Mutating an antibody Fv against a DUF3562 domain-containing protein

The binder covered a largely helical surface of a DUF3562 domain-containing protein from Micrococcales, where charged and polar side chains lay among small hydrophobic patches. All structures and effects described here came from computation, and none from experiment.

Target sequence: MNPQEEDRAVAKVIDRLAEKFPESPRVRIEQAVHEQQEALAGNPVRDYVPVLIEHAAKDRLRSLASS

Starting Fv: VH: QVQLQQSGAELMNPGASVKISCKSTGYVSFRGAVEWVKQRPGHGLEWMGEIYLNSGKTNHNEKFKGKAIFTADASSNTAYMELSSLTSEDSAVYYCARGKGILSGLGTYWGQGTLVTVSA VL: DVLMTQTPLSLPVSLGDQASISCRSSQTLLLSEGLNVLEWYLQKPGQSPKLLIYKASNRASGVPDRVSGSGSGTDFTLKISRVEAEDLGVYYCFQYLHSPYTFGGGTKLEIK

Modelled complex:
Amino acid sequence: MNPQEEDRAVAKVIDRLAEKFPESPRVRIEQAVHEQQEALAGNPVRDYVPVLIEHAAKDRLRSLASS
Amino acid sequence: QVQLQQSGAELMNPGASVKISCKSTGYVSFRGAVEWVKQRPGHGLEWMGEIYLNSGKTNHNEKFKGKAIFTADASSNTAYMELSSLTSEDSAVYYCARGKGILSGLGTYWGQGTLVTVSA
Amino acid sequence: DVLMTQTPLSLPVSLGDQASISCRSSQTLLLSEGLNVLEWYLQKPGQSPKLLIYKASNRASGVPDRVSGSGSGTDFTLKISRVEAEDLGVYYCFQYLHSPYTFGGGTKLEIK
Repeated sequence: MNPQEEDRAVAKVIDRLAEKFPESPRVRIEQAVHEQQEALAGNPVRDYVPVLIEHAAKDRLRSLASS
Repeated sequence: QVQLQQSGAELMNPGASVKISCKSTGYVSFRGAVEWVKQRPGHGLEWMGEIYLNSGKTNHNEKFKGKAIFTADASSNTAYMELSSLTSEDSAVYYCARGKGILSGLGTYWGQGTLVTVSA
Repeated sequence: DVLMTQTPLSLPVSLGDQASISCRSSQTLLLSEGLNVLEWYLQKPGQSPKLLIYKASNRASGVPDRVSGSGSGTDFTLKISRVEAEDLGVYYCFQYLHSPYTFGGGTKLEIK
């Protein structure tokens, strides 16, 4: 997966998370995604990065919504 | 050479409806939503709302609920805004805007604006 | 709604002067440590707005070093160290932490 394909995939992750968490501000969703993207920046296998971002960011956003 | 291309100026009668388009071209990482912004002559900028291109989810400024309807066609990278029951208060330039990256601003890219003039 | 109050409304300057524009919000714009959801835009006559500053202090691509942003929470400042002709226009602050997203009323930077 090249960087442009990864960028498009991450944008779709944000779209799906905004739909799943309608009460969360956009910037909170972006922050959760950004944190996971930074955590995976050194990962040499890029094809699963968007899936891993979505899973971890979703868990983070659920935790924030419950507190 | 990223560009948001808006549809052309409209001269409208009171009570009519108008639909404005905003097409994204070139490579852009379109994170988040397309923003719609109103600017009346001699006034500042006013956020109207946003639409996520892929999901179709919308968020409105409550002031514009019932006035503006946002739709999107993800396959053509095009967002639309329909204004209904037009009055002279709707005479303005309408902009679309989009962010580039995560946490890098909502208005990295702006359309050229669409002038809507509602005859008195 | 979050009220964004800009001062001054009009800022007449000579070329080469320093300019300073204040934006005060009625609610905190701090989402988390170091993350203020505050932006600055410049709109020149007849043009679309242009992003200058995001996250209160980060310059957008192509924005010269003489333009800087600072502040946190509810008080924010945009500074231009040496005003050039290309800096003239109306400056807006903008927040998108709280819905509805809101702009400040604008500050017109113009020649004396």

Binder residues carry the prefix H: (heavy chain) or L: (light chain) and target residues carry none, with numbering sequential along each chain. Each candidate was compared with the parent sequence, the best design so far, and replaced it only if predicted to be better.

H:Ala33 lay at the edge of Arg26. Grafting H:p.Ala33Thr onto the parent sequence left its predicted grip about the same. Threonine packed against Arg26, but H:Glu35 lost its salt bridge there and H:Arg31 switched from Asp7 to Glu30, so gains and losses may have cancelled.

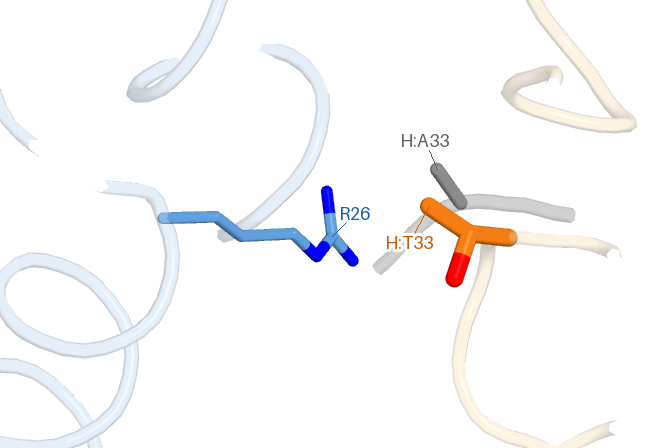
H:p.Ala33Thr beside Arg26, with the old side chain gray, the new one orange and target residues blue. The close-ups each come from a single predicted structure, whose polar contacts are dashed; the text goes by what most predictions agree on, which may be fewer bonds.

The next candidate, H:p.Phe30Val + H:p.Glu35Trp + L:p.Leu31Asn + L:p.Ser32Thr, altered residues that respectively grazed Ala11, paired with Arg26, packed against Val27 and Arg28, and hydrogen-bonded to Gln31. In this variant, the modelled hold was far weaker. No reliable pose emerged, and no single mutation could be blamed.

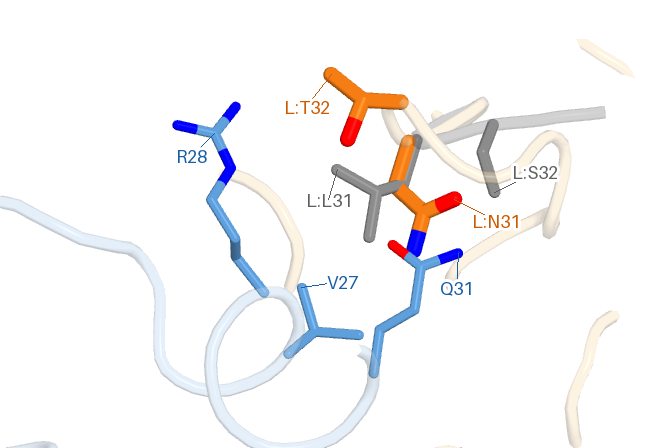
L:p.Leu31Asn + L:p.Ser32Thr overlaid on the parent pose near Val27, Arg28 and Gln31.

H:Ile102 rested against Ile14, Glu30, Val33 and His34. Binding was evaluated for H:p.Ile102Leu, which was predicted neither to help nor to hurt. Leucine kept the same partners, suggesting that either isomer fitted in this setting.

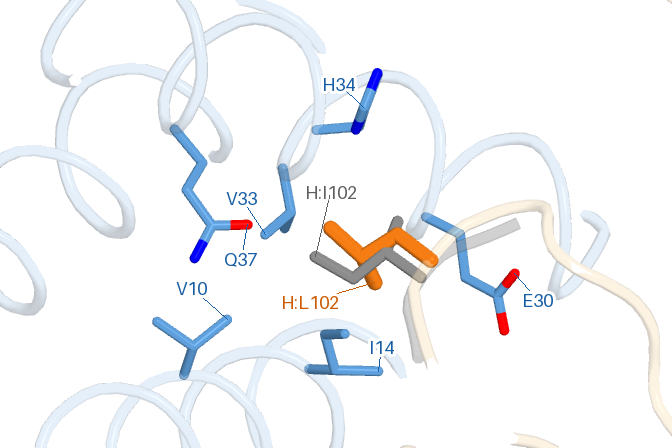
H:p.Ile102Leu among Ile14, Glu30, Val33 and His34.

H:Glu50 formed a salt bridge with Arg26. Put simply, H:p.Glu50Leu was expected to make the binder stick far less tightly. The complex could not be modelled with confidence, perhaps because a hydrophobic side chain was poorly suited to this charged neighbourhood.

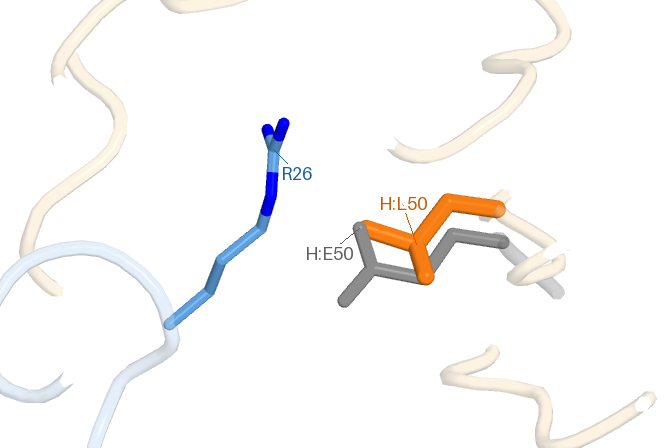
H:p.Glu50Leu beside Arg26.

H:Gly32 skirted Asp15 and Arg26, while H:Ala33 skirted Arg26. Grafting H:p.Gly32Tyr + H:p.Ala33Pro onto the parent sequence loosened its computed grip. Tyrosine only brushed Glu30, proline found no steady partner, and H:Glu35 and H:Glu50 lost their bridges to Arg26. Added bulk or rigidity may have distorted the loop.

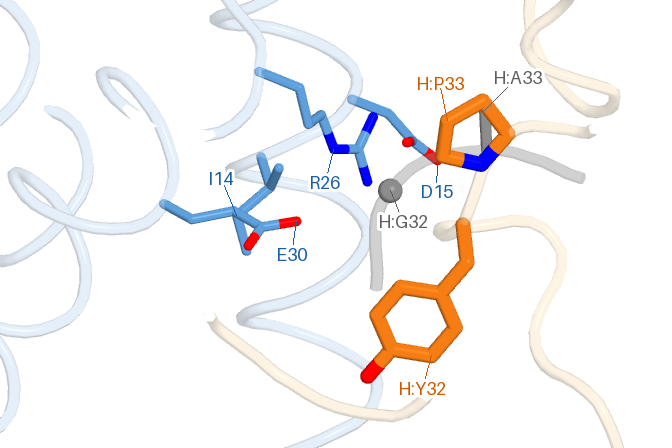
H:p.Gly32Tyr + H:p.Ala33Pro near Asp15, Arg26 and Glu30.

H:p.Gly32Ser + H:p.Lys57Thr changed the same glycine and a lysine lying against Ala18, Glu19 and Pro22. The predicted hold was stronger, and this candidate became the parent sequence. Neither new residue made much contact, but H:Phe30 gained a backbone hydrogen bond to Asp7 and packed against Arg8, while H:Arg31 reached Val10. The benefit probably came from this reseating. The glutamate bridges to Arg26 disappeared here too, so their loss alone seemed insufficient to explain the earlier setbacks.

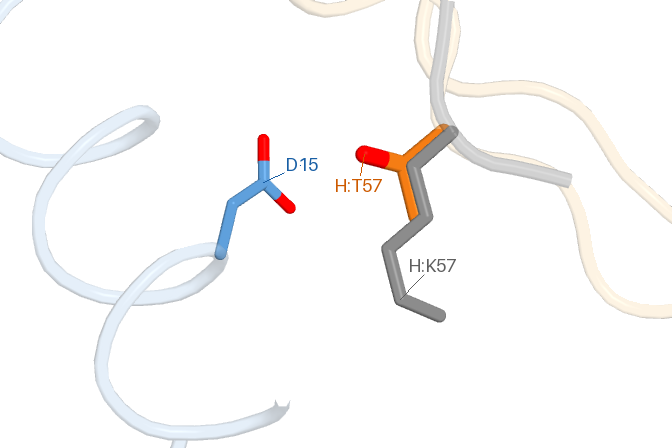
H:p.Lys57Thr near Asp15, with the old binder overlaid on the new pose.

H:Arg31 now paired with Asp7, hydrogen-bonded to Gln37 and lay across Val10, Ala11 and Ile14. Binding was evaluated for H:p.Arg31His, which made little predicted difference. Histidine retained the packing and hydrogen-bonded to Asp7, suggesting that a full positive charge was dispensable.

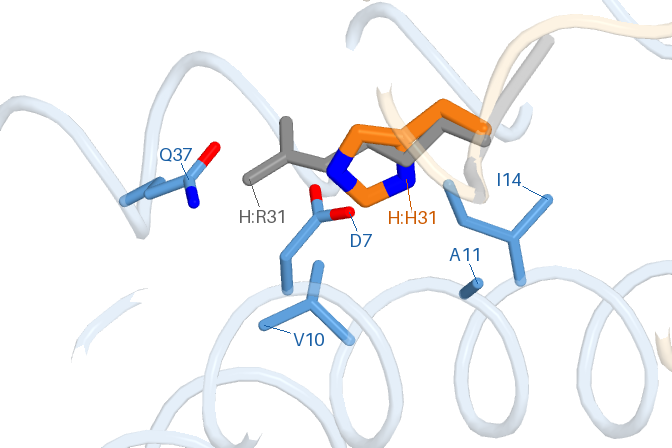
H:p.Arg31His with Asp7, Val10, Ala11, Ile14 and Gln37.

L:Leu31 nestled against Val27, Arg28 and Gln31. L:p.Leu31Phe was expected to make the binder stick less tightly. Phenylalanine touched the same residues, so the contacts did not explain the loss, although a flat ring may have fitted less comfortably.

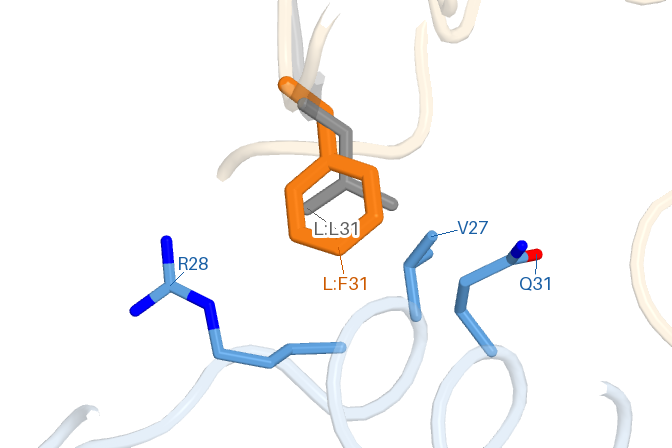
L:p.Leu31Phe against Val27, Arg28 and Gln31.

H:Tyr52 packed against and hydrogen-bonded to Arg26, H:Asn54 grazed Arg8 and Lys12, L:Ser32 bonded to Gln31, and L:Leu97 touched Pro25. Grafting H:p.Tyr52Glu + H:p.Asn54Arg + L:p.Ser32Gly + L:p.Leu97Thr onto the parent sequence greatly loosened its predicted grip. No dependable pose remained. Removing the ring from Arg26 or placing arginine near basic residues could have contributed, but neither was tested alone.

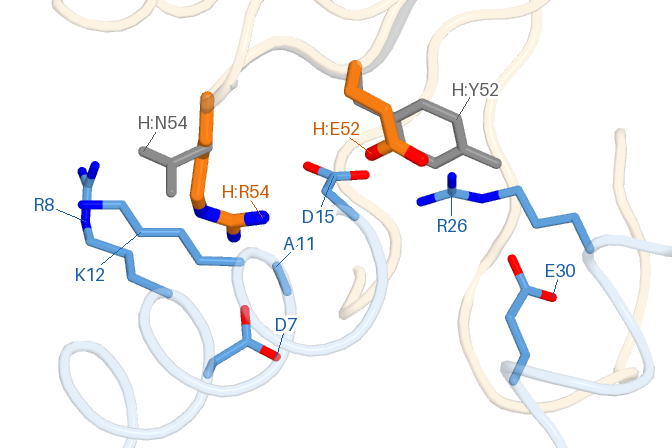
H:p.Tyr52Glu + H:p.Asn54Arg overlaid on the parent pose near Arg8, Lys12 and Arg26.

Another candidate combined H:p.Asn54Tyr + H:p.Ile102Leu + H:p.Leu103Met + L:p.Ser99Tyr. In the parent sequence, H:Asn54 grazed Arg8 and Lys12, H:Ile102 met Glu30, H:Leu103 met Gln31, and L:Ser99 had no steady partner. The variant's modelled hold was stronger, and all four mutations were carried forward. H:Tyr54 packed against Arg8 and Lys12, and L:Tyr99 against Arg26, plausibly because aromatic rings sit well along basic side chains. H:Leu102 covered Glu30, Val33 and His34, while H:Met103 spanned Val27, Glu30, Gln31 and His34 and hydrogen-bonded to Glu30 through its backbone. H:Thr57 also gained a hydrogen bond to Asp15. The credit belonged to the set as a whole.

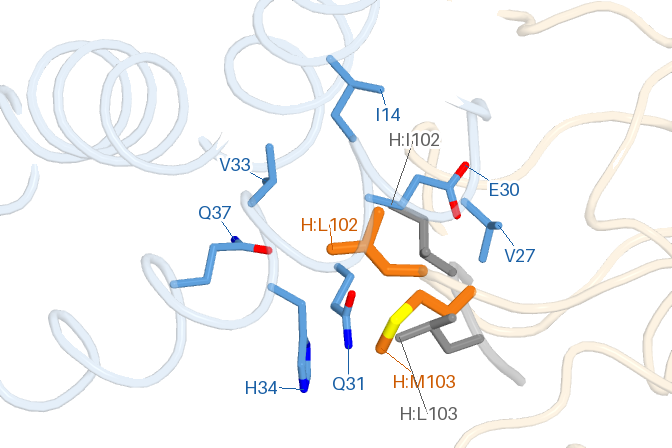
H:p.Ile102Leu + H:p.Leu103Met against Val27, Glu30, Gln31, Val33 and His34.

H:Ser29 hydrogen-bonded to Asp7. Binding was evaluated for H:p.Ser29Gly, which hurt it in the prediction. Glycine only skimmed Asp7 and Ala11, and both H:Phe30 and H:Arg31 lost their bonds to Asp7. The hydroxyl therefore seemed to help anchor the surrounding loop.

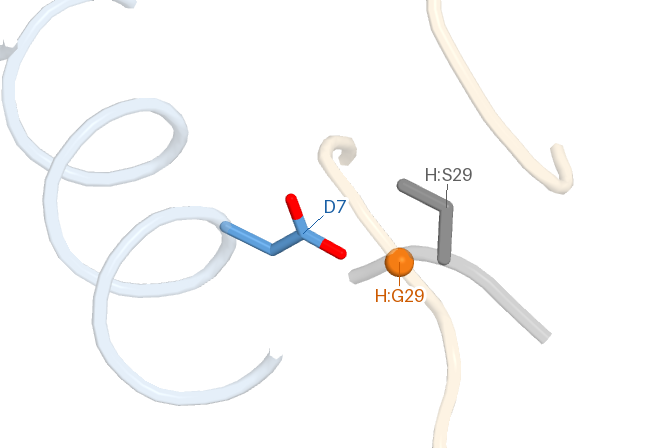
H:p.Ser29Gly beside Asp7.

H:Thr57 bonded to Asp15, H:Leu102 covered Glu30, Val33 and His34, L:Leu31 occupied its site by Val27, Arg28 and Gln31, and L:Leu97 touched Pro25. Put simply, H:p.Thr57Ala + H:p.Leu102Gly + L:p.Leu31Phe + L:p.Leu97Ile was predicted to make the binder stick far less tightly. The pose shifted, bringing L:Phe31 to Leu64 and L:Ile97 to Arg28. Alanine lost Asp15, and glycine offered only a backbone bond to Glu30. Lost packing probably compounded the effect of the phenylalanine, already unfavorable alone.

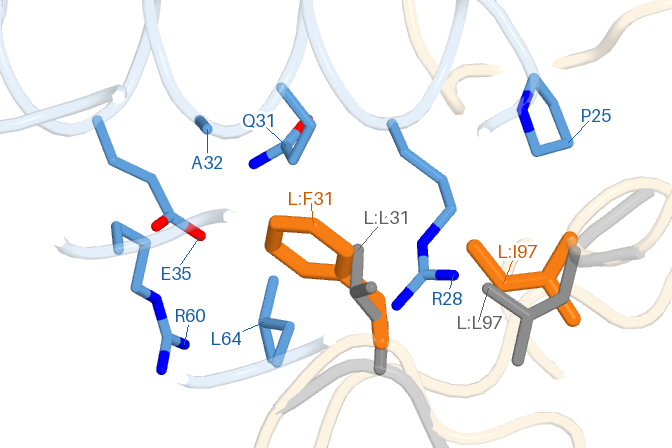
L:p.Leu31Phe + L:p.Leu97Ile near Pro25, Arg28, Gln31 and Leu64, with the old binder overlaid on the new pose.

H:Tyr27 touched Gln4 and bonded to Asp7, H:Thr57 bonded to Asp15, L:Tyr99 lay against Arg26, and L:Tyr101 grazed it. Grafting H:p.Tyr27Leu + H:p.Thr57Tyr + L:p.Tyr99Arg + L:p.Tyr101Pro onto the parent sequence sharply loosened its computed grip. Leucine and proline had no steady contacts, H:Tyr57 merely brushed Arg26, and L:Arg99 bonded to the Ser24 backbone. That bond apparently could not offset the combined losses.

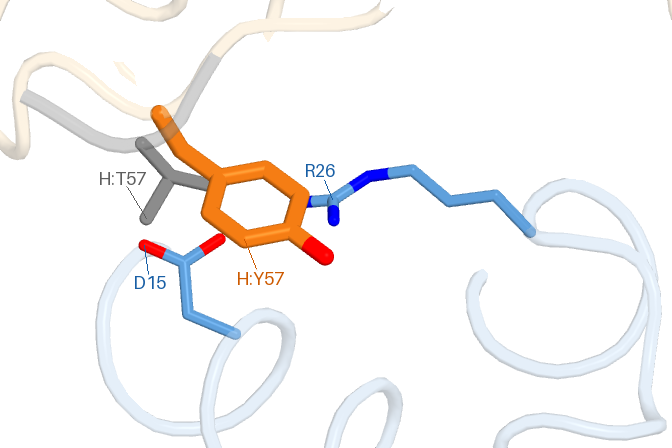
H:p.Thr57Tyr near Asp15 and Arg26.

Besides its packing, L:Leu31 made a backbone hydrogen bond to Arg28. In the L:p.Leu31Asp variant, the predicted hold was far weaker, with no credible pose. Despite the nearby arginine, this site appeared to need nonpolar packing, and the earlier phenylalanine result suggested that shape mattered too.

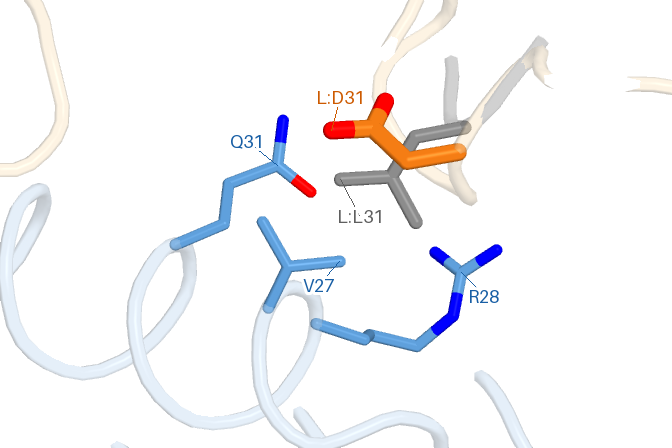
L:p.Leu31Asp overlaid on the parent pose near Val27, Arg28 and Gln31.

H:Leu102 lay against Glu30, Val33 and His34. Binding was evaluated for the reversion H:p.Leu102Ile, which was predicted to hurt it. Isoleucine missed Val33, and L:Tyr99 lost Arg26. Since the isomers had earlier been interchangeable, the preference for leucine probably depended on the mutations acquired in between.

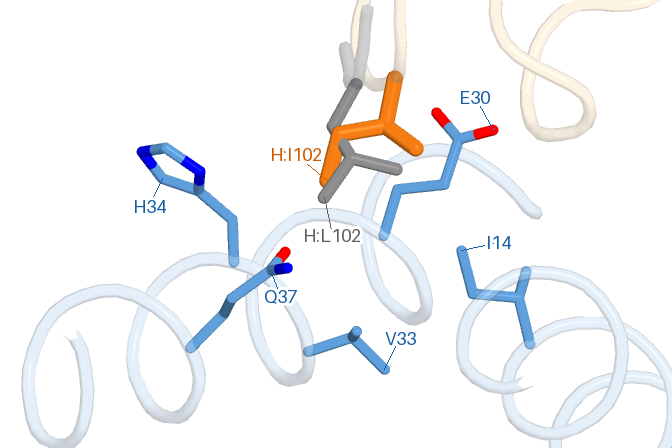
H:p.Leu102Ile near Glu30, Val33 and His34.

H:Met103 stretched across Val27, Glu30, Gln31 and His34. H:p.Met103Ser was expected to make the binder stick much less tightly. Serine only brushed His34, H:Leu102 traded Glu30 and His34 for Val27, and H:Thr57 lost its bond to Asp15. A long nonpolar side chain seemed necessary to seat this loop.

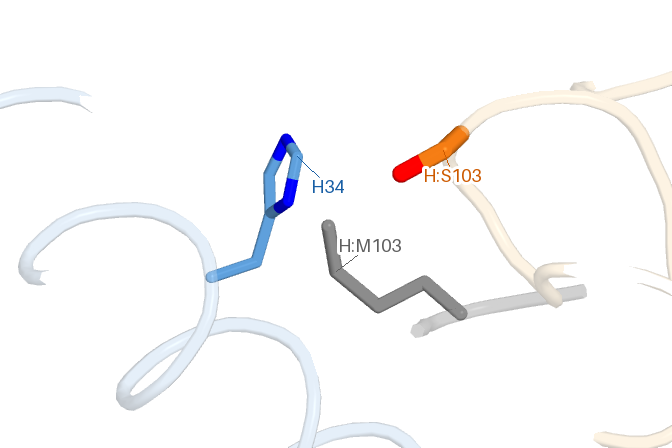
H:p.Met103Ser near His34, with the old binder overlaid on the new pose.

H:Ser104 made only glancing contact with Glu30. Grafting H:p.Ser104Glu onto the parent sequence improved its predicted grip, and the mutation was kept. Glutamate likewise only skimmed Glu30, so the contacts left the gain unexplained.

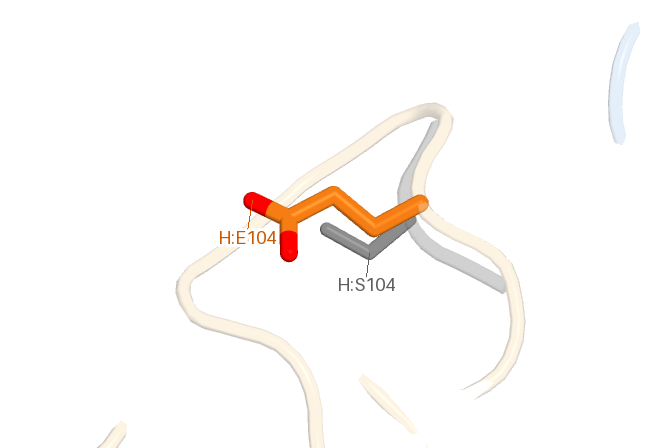
H:p.Ser104Glu, with no target residue close enough to be drawn.

This candidate was the best overall, with a confidently modelled interface and far better predicted binding than the starting Fv. It carried H:p.Gly32Ser + H:p.Asn54Tyr + H:p.Lys57Thr + H:p.Ile102Leu + H:p.Leu103Met + H:p.Ser104Glu + L:p.Ser99Tyr.

Final Fv: VH: QVQLQQSGAELMNPGASVKISCKSTGYVSFRSAVEWVKQRPGHGLEWMGEIYLYSGTTNHNEKFKGKAIFTADASSNTAYMELSSLTSEDSAVYYCARGKGLMEGLGTYWGQGTLVTVSA VL: DVLMTQTPLSLPVSLGDQASISCRSSQTLLLSEGLNVLEWYLQKPGQSPKLLIYKASNRASGVPDRVSGSGSGTDFTLKISRVEAEDLGVYYCFQYLHYPYTFGGGTKLEIK

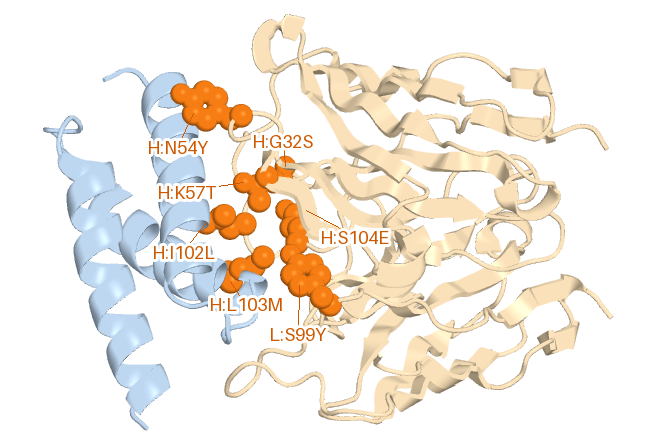
The final complex, with the target pale blue, the binder pale orange and side chains that differ from the start shown as orange spheres.

Overall, the predictions favored hydrogen-bond donors around Asp7, supplied by H:Tyr27, H:Ser29, the H:Phe30 backbone and arginine or histidine at H:31. Along the helix from Val27 to His34, they favored flexible nonpolar side chains, namely H:Leu102, H:Met103 and L:Leu31. The best model also placed tyrosines against basic residues (H:Tyr52 and L:Tyr99 on Arg26, H:Tyr54 on Arg8 and Lys12) and small hydroxyl-bearing residues at H:55 and H:57 beside Asp15, though these were not tested individually. Glutamate was preferred to serine at H:104, for reasons that remained unclear. The predictions argued against glycine at H:29, leucine at H:50, serine at H:103, phenylalanine or aspartate at L:31 and, once the surrounding mutations were in place, isoleucine at H:102.